Scientist: The target is a LuxR family transcriptional regulator from Methylophilaceae. Its site combines leucine-rich helical surface, charged side chains and a largely hydrophobic loop.

The target sequence is: MNFLVSKNPALIDHFWSALQENGNAQLLPNFAELTWRGATSGKGLALIDTNVADFKGPAGLAHLKRTNPDIKILLLTEQLSPENELSALAAGAAGSCGPNLLPDKIRQILATVEDGGVWISSAALPQLLQRLKRWESNTQAEQNAKNHNGSDHHASMAGLTPREREIVNLVAKGDSNKIIARELNITDRTVKAHLSIIFQKLKVNDRLQLALLANRAMAE

The starting minibinder is: SARERVVEAFRRLERRAKERGDDNNPNIKELRELVEKALSRDGSDELFSFLYKIIKFLYFQINS

Predicted starting complex, target first:
Amino acid sequence: MNFLVSKNPALIDHFWSALQENGNAQLLPNFAELTWRGATSGKGLALIDTNVADFKGPAGLAHLKRTNPDIKILLLTEQLSPENELSALAAGAAGSCGPNLLPDKIRQILATVEDGGVWISSAALPQLLQRLKRWESNTQAEQNAKNHNGSDHHASMAGLTPREREIVNLVAKGDSNKIIARELNITDRTVKAHLSIIFQKLKVNDRLQLALLANRAMAE
Amino acid sequence: SARERVVEAFRRLERRAKERGDDNNPNIKELRELVEKALSRDGSDELFSFLYKIIKFLYFQINS
């Protein structure tokens, strides 16, 4: 079952027929409906208009992927930037695209995502590859250091305090600092302070690298 | 396996890029380095999942 999440008539008119060509499709008015129907449907592709009022960005995506791990997510956004694309990918989306695409391009994007691929802009692809190279190099340096000191990858999480592990798990879910602060009954400032320490302890440079590392641990 | 799937998909991508005259594509060069490092260092299933997705994207891009 495929889903289109939007209330914008122009986006619906533009994308709906291509989505229906790939299989059964439902039009949903908001993100909350997707979370519920996705849990009962299992597999499918969700095309999400980021302008729906209850879309909460990467945190919403991560929650959806945790509850619906087989759903493929494509964002419709007018704010297509490499940073936004990478954030969406880190939260578990298959990609992002703008609203002004020819029908053949829409079909190509949908086919790519349904076949298990990603959709990435020309500007974002080199940045993604660069980030993955840095992450792989940091893992290599950490593995060499562990071999010298005699510890493994799973043991590196053992150096985190219980509070730091809670924060890592919430980052893996894609929760914002504001949401993390509320769930843990602390301030945004305190969350940022913990993240800085977590970055140092896990040898990651940013939130994307932390999310990728943490999601490996949660893939089971 | 995820590793075998990535190796096969990447070899197919390189063959197709050569057929299309795109064998000097800088994204494919960077991707080759990533794949080779991931294979030599026993990269995670999540890394191979991302690499596979990128390979499929480039394959469709070259064929479009």

Colleague: All structures and outcomes here are model predictions, untested by experiment. The binder has 64 residues, so higher numbers always belong to the target. Each round makes swaps in the parent, the best design so far.

Scientist: Take glutamate 30 to aspartate, leucine 34 to phenylalanine and phenylalanine 57 to glutamine. On the target, Glu30 touches Leu129 and Lys133, Leu34 touches Leu132 and Lys133, and Phe57 covers Val118, Trp119, Ile120 and Leu125. How does the bound state respond?

Colleague: It is predicted to be destabilised. No reliable pose emerges to explain why.

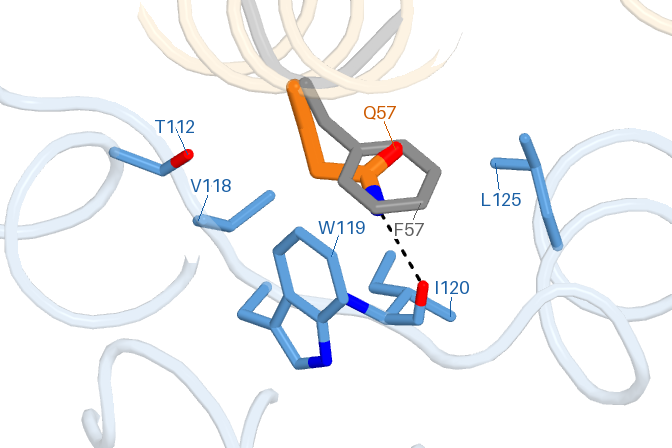
Phenylalanine 57 to glutamine near Val118, Trp119 and Ile120, with the old side chain gray, the new orange and target residues blue. These views use one predicted model apiece and draw its polar contacts as dashes; some don't hold up in repeat predictions, and the text doesn't count them.

Scientist: Would binding stay the same with asparagine 27 to serine, leucine 34 to phenylalanine and lysine 53 to asparagine? Asn27 meets Leu125 and Leu129, and Lys53 meets Gly117 and Val118.

Colleague: No, predicted binding decreases, and the pose is uncertain. Both rounds include Phe34, whose ring may be too bulky, but neither isolates it.

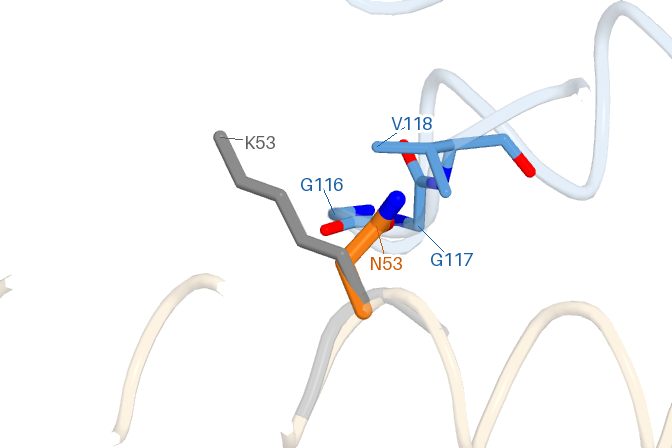
Lysine 53 to asparagine, overlaid on the earlier pose, beside target Gly116, Gly117 and Val118.

Scientist: Good or bad for binding: glutamate 33 to lysine, glutamate 46 to histidine and leucine 47 to glycine? Glu33 salt-bridges Lys133, Glu46 has no steady partner, and Leu47 grazes Glu136.

Colleague: Bad, by prediction, with no dependable pose. Lys33 might repel Lys133, and glycine could loosen the binder's third helix.

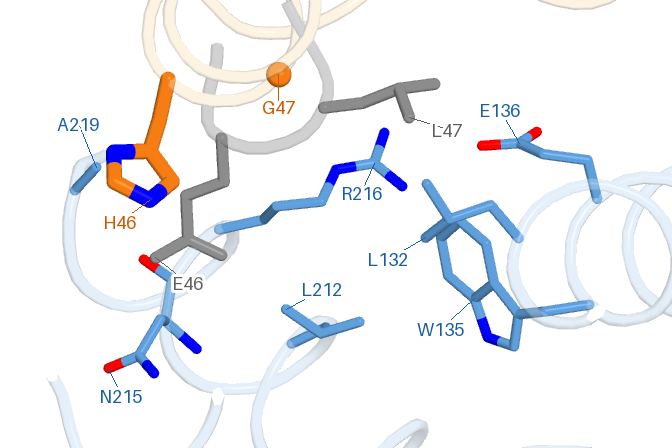
Glutamate 46 to histidine and leucine 47 to glycine, near target Trp135, Glu136 and Arg216.

Scientist: What does lysine 37 to arginine do to the bound state? Lys37, in the second helix, brushes Glu136 and Ser137.

Colleague: Its modelled stability is about unchanged, so the parent stays. Arginine keeps the charge and only skims those residues and Lys133, probably too lightly to matter.

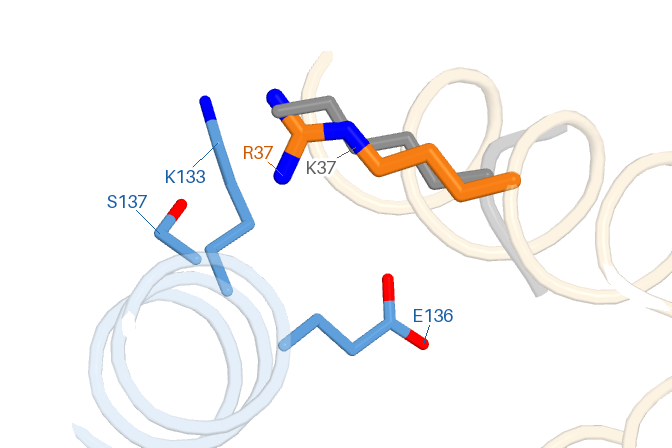
Lysine 37 to arginine, beside target Lys133, Glu136 and Ser137.

Scientist: If leucine 34 to isoleucine were the only difference, would binding hold steady? Leu34 rests on Leu132 and Lys133 from the second helix.

Colleague: No, predicted binding rises greatly, and this becomes the parent. Ile34 keeps both contacts and adds Leu129, so its branch nearer the backbone seems to fit these leucines better.

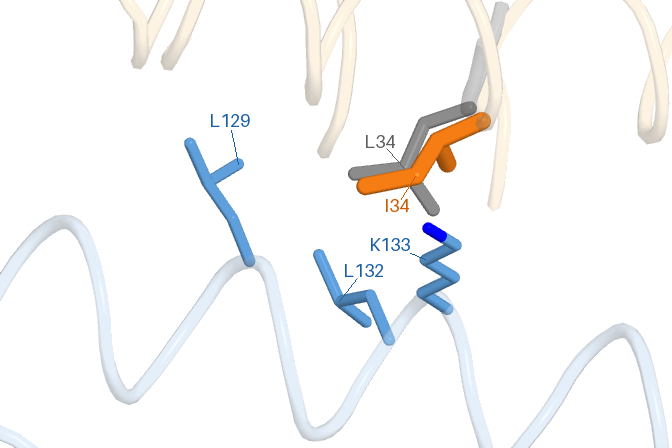
Leucine 34 to isoleucine, beside target Leu129, Leu132 and Lys133.

Scientist: Good or bad: phenylalanine 57 to glutamine, phenylalanine 60 to histidine and glutamine 61 to glutamate? In the third helix, Phe57 covers the target loop, Phe60 touches Gln108 and Trp119, and Gln61 grazes Ser122.

Colleague: Neither, by prediction, so none is kept. Gln57 hydrogen-bonds to the Ile120 backbone and His60 to Asp115, while Glu61 meets Trp119. Positions 57 and 58 lose Leu125, perhaps cancelling those gains.

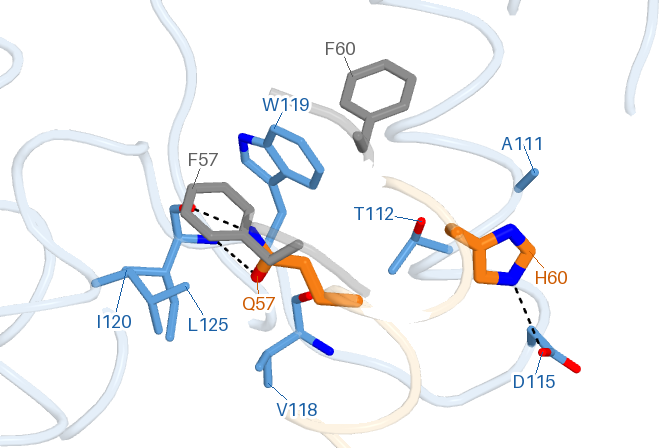
Phenylalanine 57 to glutamine and phenylalanine 60 to histidine, near target Asp115, Trp119 and Ile120.

Scientist: How about glutamate 30 to glutamine, glutamate 33 to phenylalanine and phenylalanine 50 to isoleucine? Both glutamates pair with Lys133, and Phe50 lies against Leu128 and Leu132.

Colleague: The modelled complex is destabilised. Gln30 retains Leu129 and Gln130, and Phe33 leans on Lys133, but both salt bridges go, and Ile50 scarcely reaches Leu132. Either loss could matter.

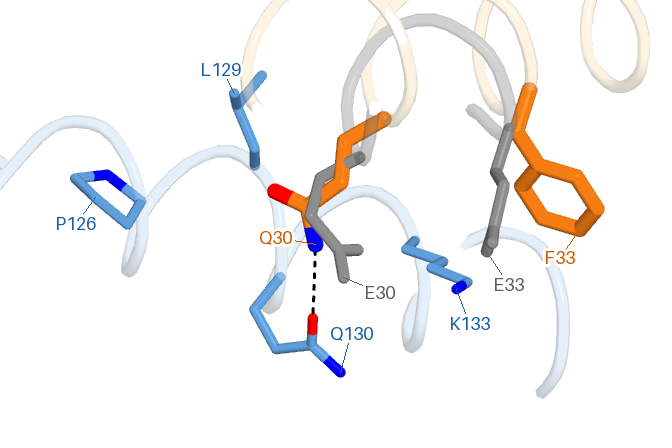
Glutamate 30 to glutamine and glutamate 33 to phenylalanine, near target Leu129, Gln130 and Lys133.

Scientist: Would binding be unchanged by phenylalanine 57 to glutamine alone, replacing the ring on the loop and Leu125?

Colleague: No, it is expected to fall. Gln57 keeps the loop contacts, adds Thr112 and bonds to the Ile120 backbone, but loses Leu125. Here the bond apparently cannot repay the lost hydrophobic packing.

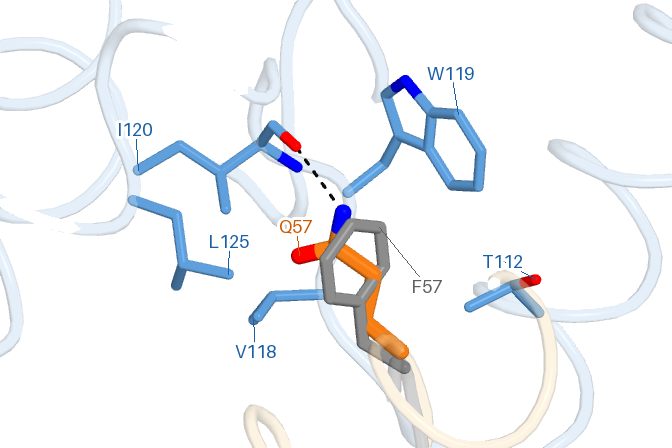
Phenylalanine 57 to glutamine, near target Thr112, Ile120 and Leu125.

Scientist: Good or bad: glutamate 30 to methionine, leucine 31 to aspartate and lysine 53 to aspartate? Glu30 engages Leu129, Gln130 and Lys133, Leu31 brushes Leu129, and Lys53 lies along Gly116 to Val118.

Colleague: Very bad in the prediction, with no trustworthy pose. Aspartate suits helices poorly, and at 31 it may bury a charge.

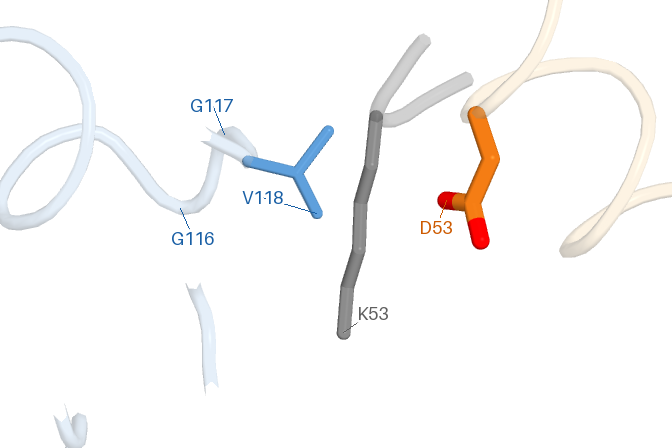
Lysine 53 to aspartate, overlaid on the earlier pose, beside target Gly116, Gly117 and Val118.

Scientist: How does isoleucine 54 to valine affect the bound state? Ile54 sits against Leu128 and Leu129.

Colleague: Computed stability is about the same, so the parent stands. The shorter valine only grazes those leucines. Gains elsewhere, including a backbone bond from Lys53 to Val118, may balance losses such as the Glu33 salt bridge.

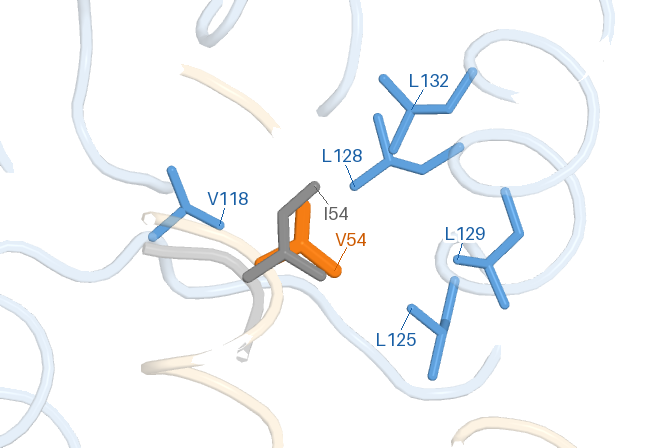
Isoleucine 54 to valine, among target Val118, Leu128, Leu129 and Leu132.

Scientist: Would binding stay level with aspartate 22 to valine, isoleucine 54 to valine and phenylalanine 60 to histidine? Asp22, in a loop, has no steady target contact, Ile54 meets those leucines, and Phe60 meets Gln108 and Trp119.

Colleague: No, predicted binding increases greatly, giving a new parent. The pose shifts: His60 nestles against Ala111 and Thr112 and hydrogen-bonds to Asp115, while Phe50 gains Leu89 and Val118. Val22 makes no steady contact and Val54 only light ones. Histidine plausibly suits this polar patch, but the credit belongs to the combination.

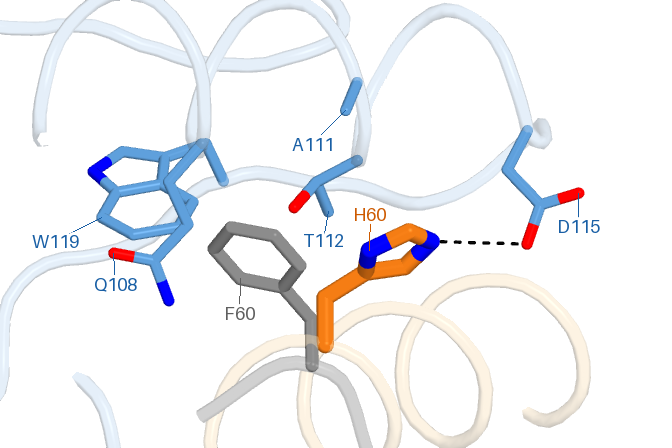
Phenylalanine 60 to histidine, near target Gln108, Thr112 and Asp115.

Scientist: Good or bad: glutamate 30 to methionine, serine 44 to aspartate and leucine 47 to alanine? Glu30 touches Leu129, Ser44 skims Trp135 and Thr139, and Leu47 covers Trp135 and Glu136.

Colleague: Very bad, as modelled. Met30 adds Gln130 and Asp44 grazes Trp135, but Ala47 loses Glu136, and packing by Arg41 and Phe50 thins. Alanine may be too small, though it isn't isolated.

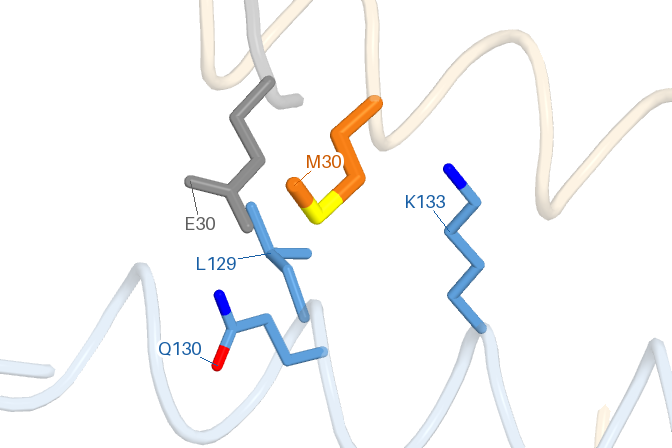
Glutamate 30 to methionine, beside target Leu129, Gln130 and Lys133.

Scientist: What is the impact of glutamate 30 to threonine, glutamate 33 to aspartate and arginine 41 to valine? Glu30 touches Leu129, Glu33 now lacks a steady partner, and the loop's Arg41 bonds to Glu136 and Gln140.

Colleague: The bound state is predicted to weaken. Thr30 keeps Leu129 and Asp33 brushes Glu136. Val41 touches Thr139 and Gln140 without arginine's salt bridge or hydrogen bond, a likely cost.

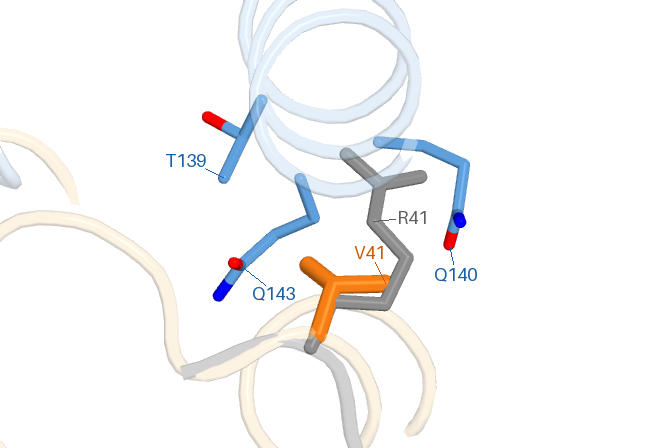
Arginine 41 to valine, with the old binder overlaid on the new pose, near target Thr139 and Gln140.

Scientist: Would binding remain the same with glycine 43 to glutamine, phenylalanine 50 to methionine and phenylalanine 57 to glutamine? Gly43 grazes Thr139, Phe50 contacts Leu89, Val118, Leu128, Leu132 and Trp135, and Phe57 covers the target loop, Thr112 and Leu125.

Colleague: No, computed binding increases, and all three carry forward. Gln43 hydrogen-bonds to Glu136, Met50 fits against Leu89, Leu132 and Leu212, and Gln57 bonds to the Ile120 backbone. Gln57 alone is unfavourable in an earlier parent, so its companions or the shifted pose probably make the difference.

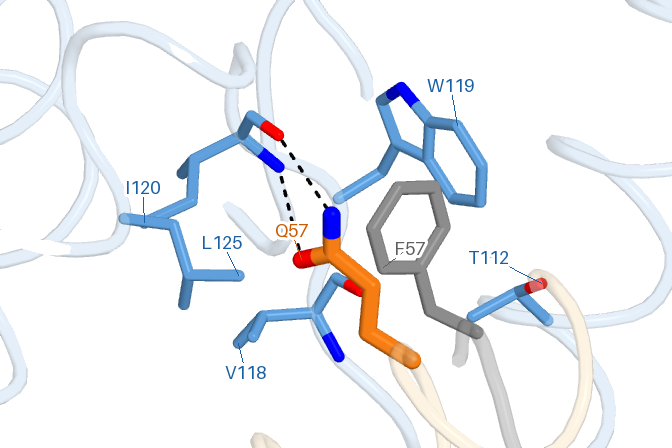
Phenylalanine 57 to glutamine, beside target Val118, Trp119 and Ile120.

Scientist: Good or bad: glutamate 30 to tryptophan, leucine 47 to histidine and serine 64 to phenylalanine? Glu30 meets Leu129 and Lys133, Leu47 meets Trp135 and Glu136, and Ser64 hydrogen-bonds to Gln108.

Colleague: Bad, the predictions say. Trp30 spreads over Pro126, Leu129 and Gln130, His47 bonds to the Leu132 backbone, and Phe64 merely rests on Gln108. Arg41 and Gln43 lose their bonds to the Glu136 backbone, which may outweigh the additions.

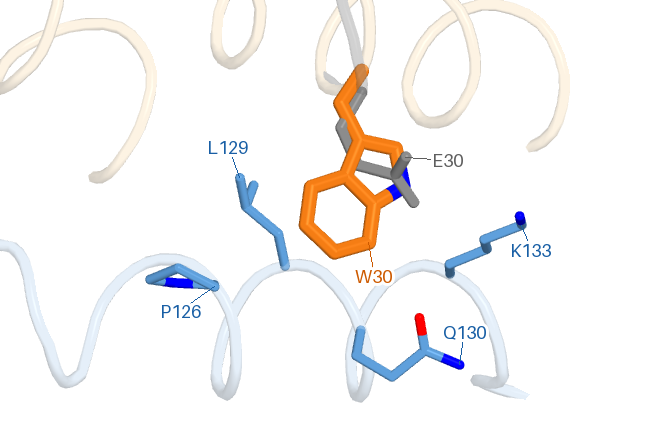
Glutamate 30 to tryptophan, near target Pro126, Leu129 and Gln130.

Scientist: How does the complex take glutamate 30 to alanine, removing the side chain that touches Leu129 and pairs with Lys133?

Colleague: Its predicted stability hardly changes, and the parent stays. Ala30 only brushes Leu129, so that salt bridge seems dispensable, perhaps because Glu33 also pairs with Lys133.

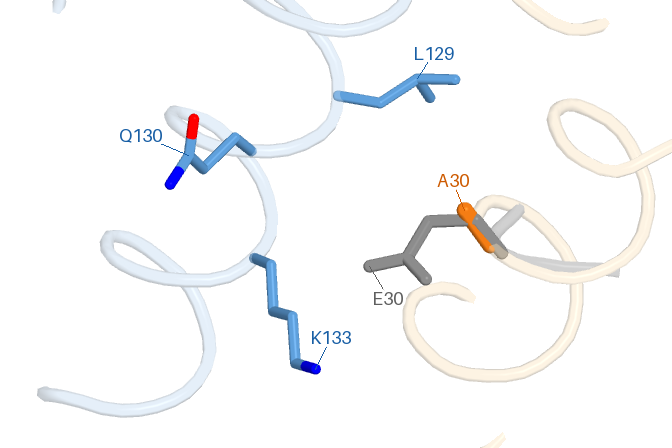
Glutamate 30 to alanine, beside target Leu129, Gln130 and Lys133.

Scientist: Would binding hold with glutamate 46 to phenylalanine, leucine 47 to isoleucine and leucine 51 to threonine? Glu46 touches Trp135 and salt-bridges Arg216, Leu47 covers Trp135 and Glu136, and Leu51 grazes Leu132.

Colleague: No, modelled binding decreases. Phe46 reaches Gln209, Leu212 and Leu213, while Ile47 and Thr51 keep similar contacts. The Arg216 bridge and some bonds to Glu136 disappear, which could explain it.

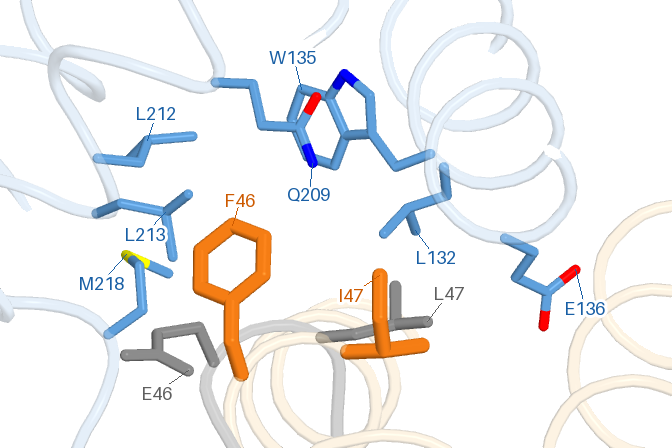
Glutamate 46 to phenylalanine and leucine 47 to isoleucine, near target Trp135, Glu136 and Leu212.

Scientist: Which design is best overall?

Colleague: The one carrying Val22, Ile34, Gln43, Met50, Val54, Gln57 and His60. It has a confidently modelled interface and is predicted to bind far better than the start.

Its sequence is: SARERVVEAFRRLERRAKERGVDNNPNIKELREIVEKALSRDQSDELFSMLYKVIKQLYHQINS

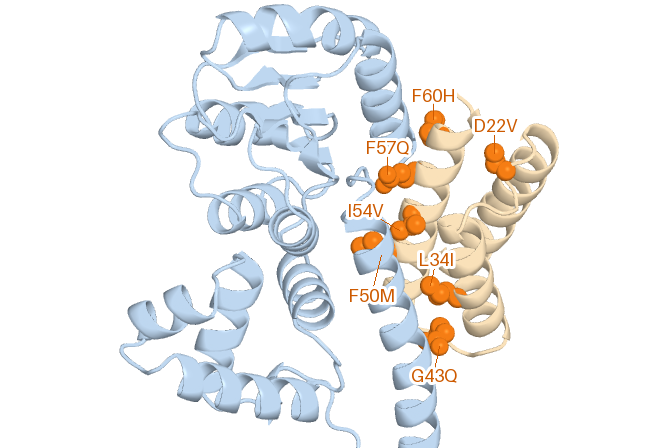
The final complex, with the target pale blue, the binder pale orange and side chains that differ from the start as orange spheres.

Scientist: So what does this target want from a binder?

Colleague: The predictions favour a well-fitted hydrophobic centre. Ile34 against target Leu129 and Leu132 is the clearest single gain, and Leu47, Met50 and Val54 cover Trp135, Leu89 and Leu128.

Around that centre they favour polar partners: Arg41 and Gln43 for Glu136, Glu46 for Arg216, and Lys56 and His60 for Asp115, though none is examined alone. Lys53 and Gln57 bond to the target loop's backbone, with Gln57 favoured only in combination. Position 30 tolerates alanine.

They disfavour combinations that shrink Leu47, put phenylalanine at 34, place aspartate at 31 and 53, or trade the charges at 41 and 46 for hydrophobic side chains.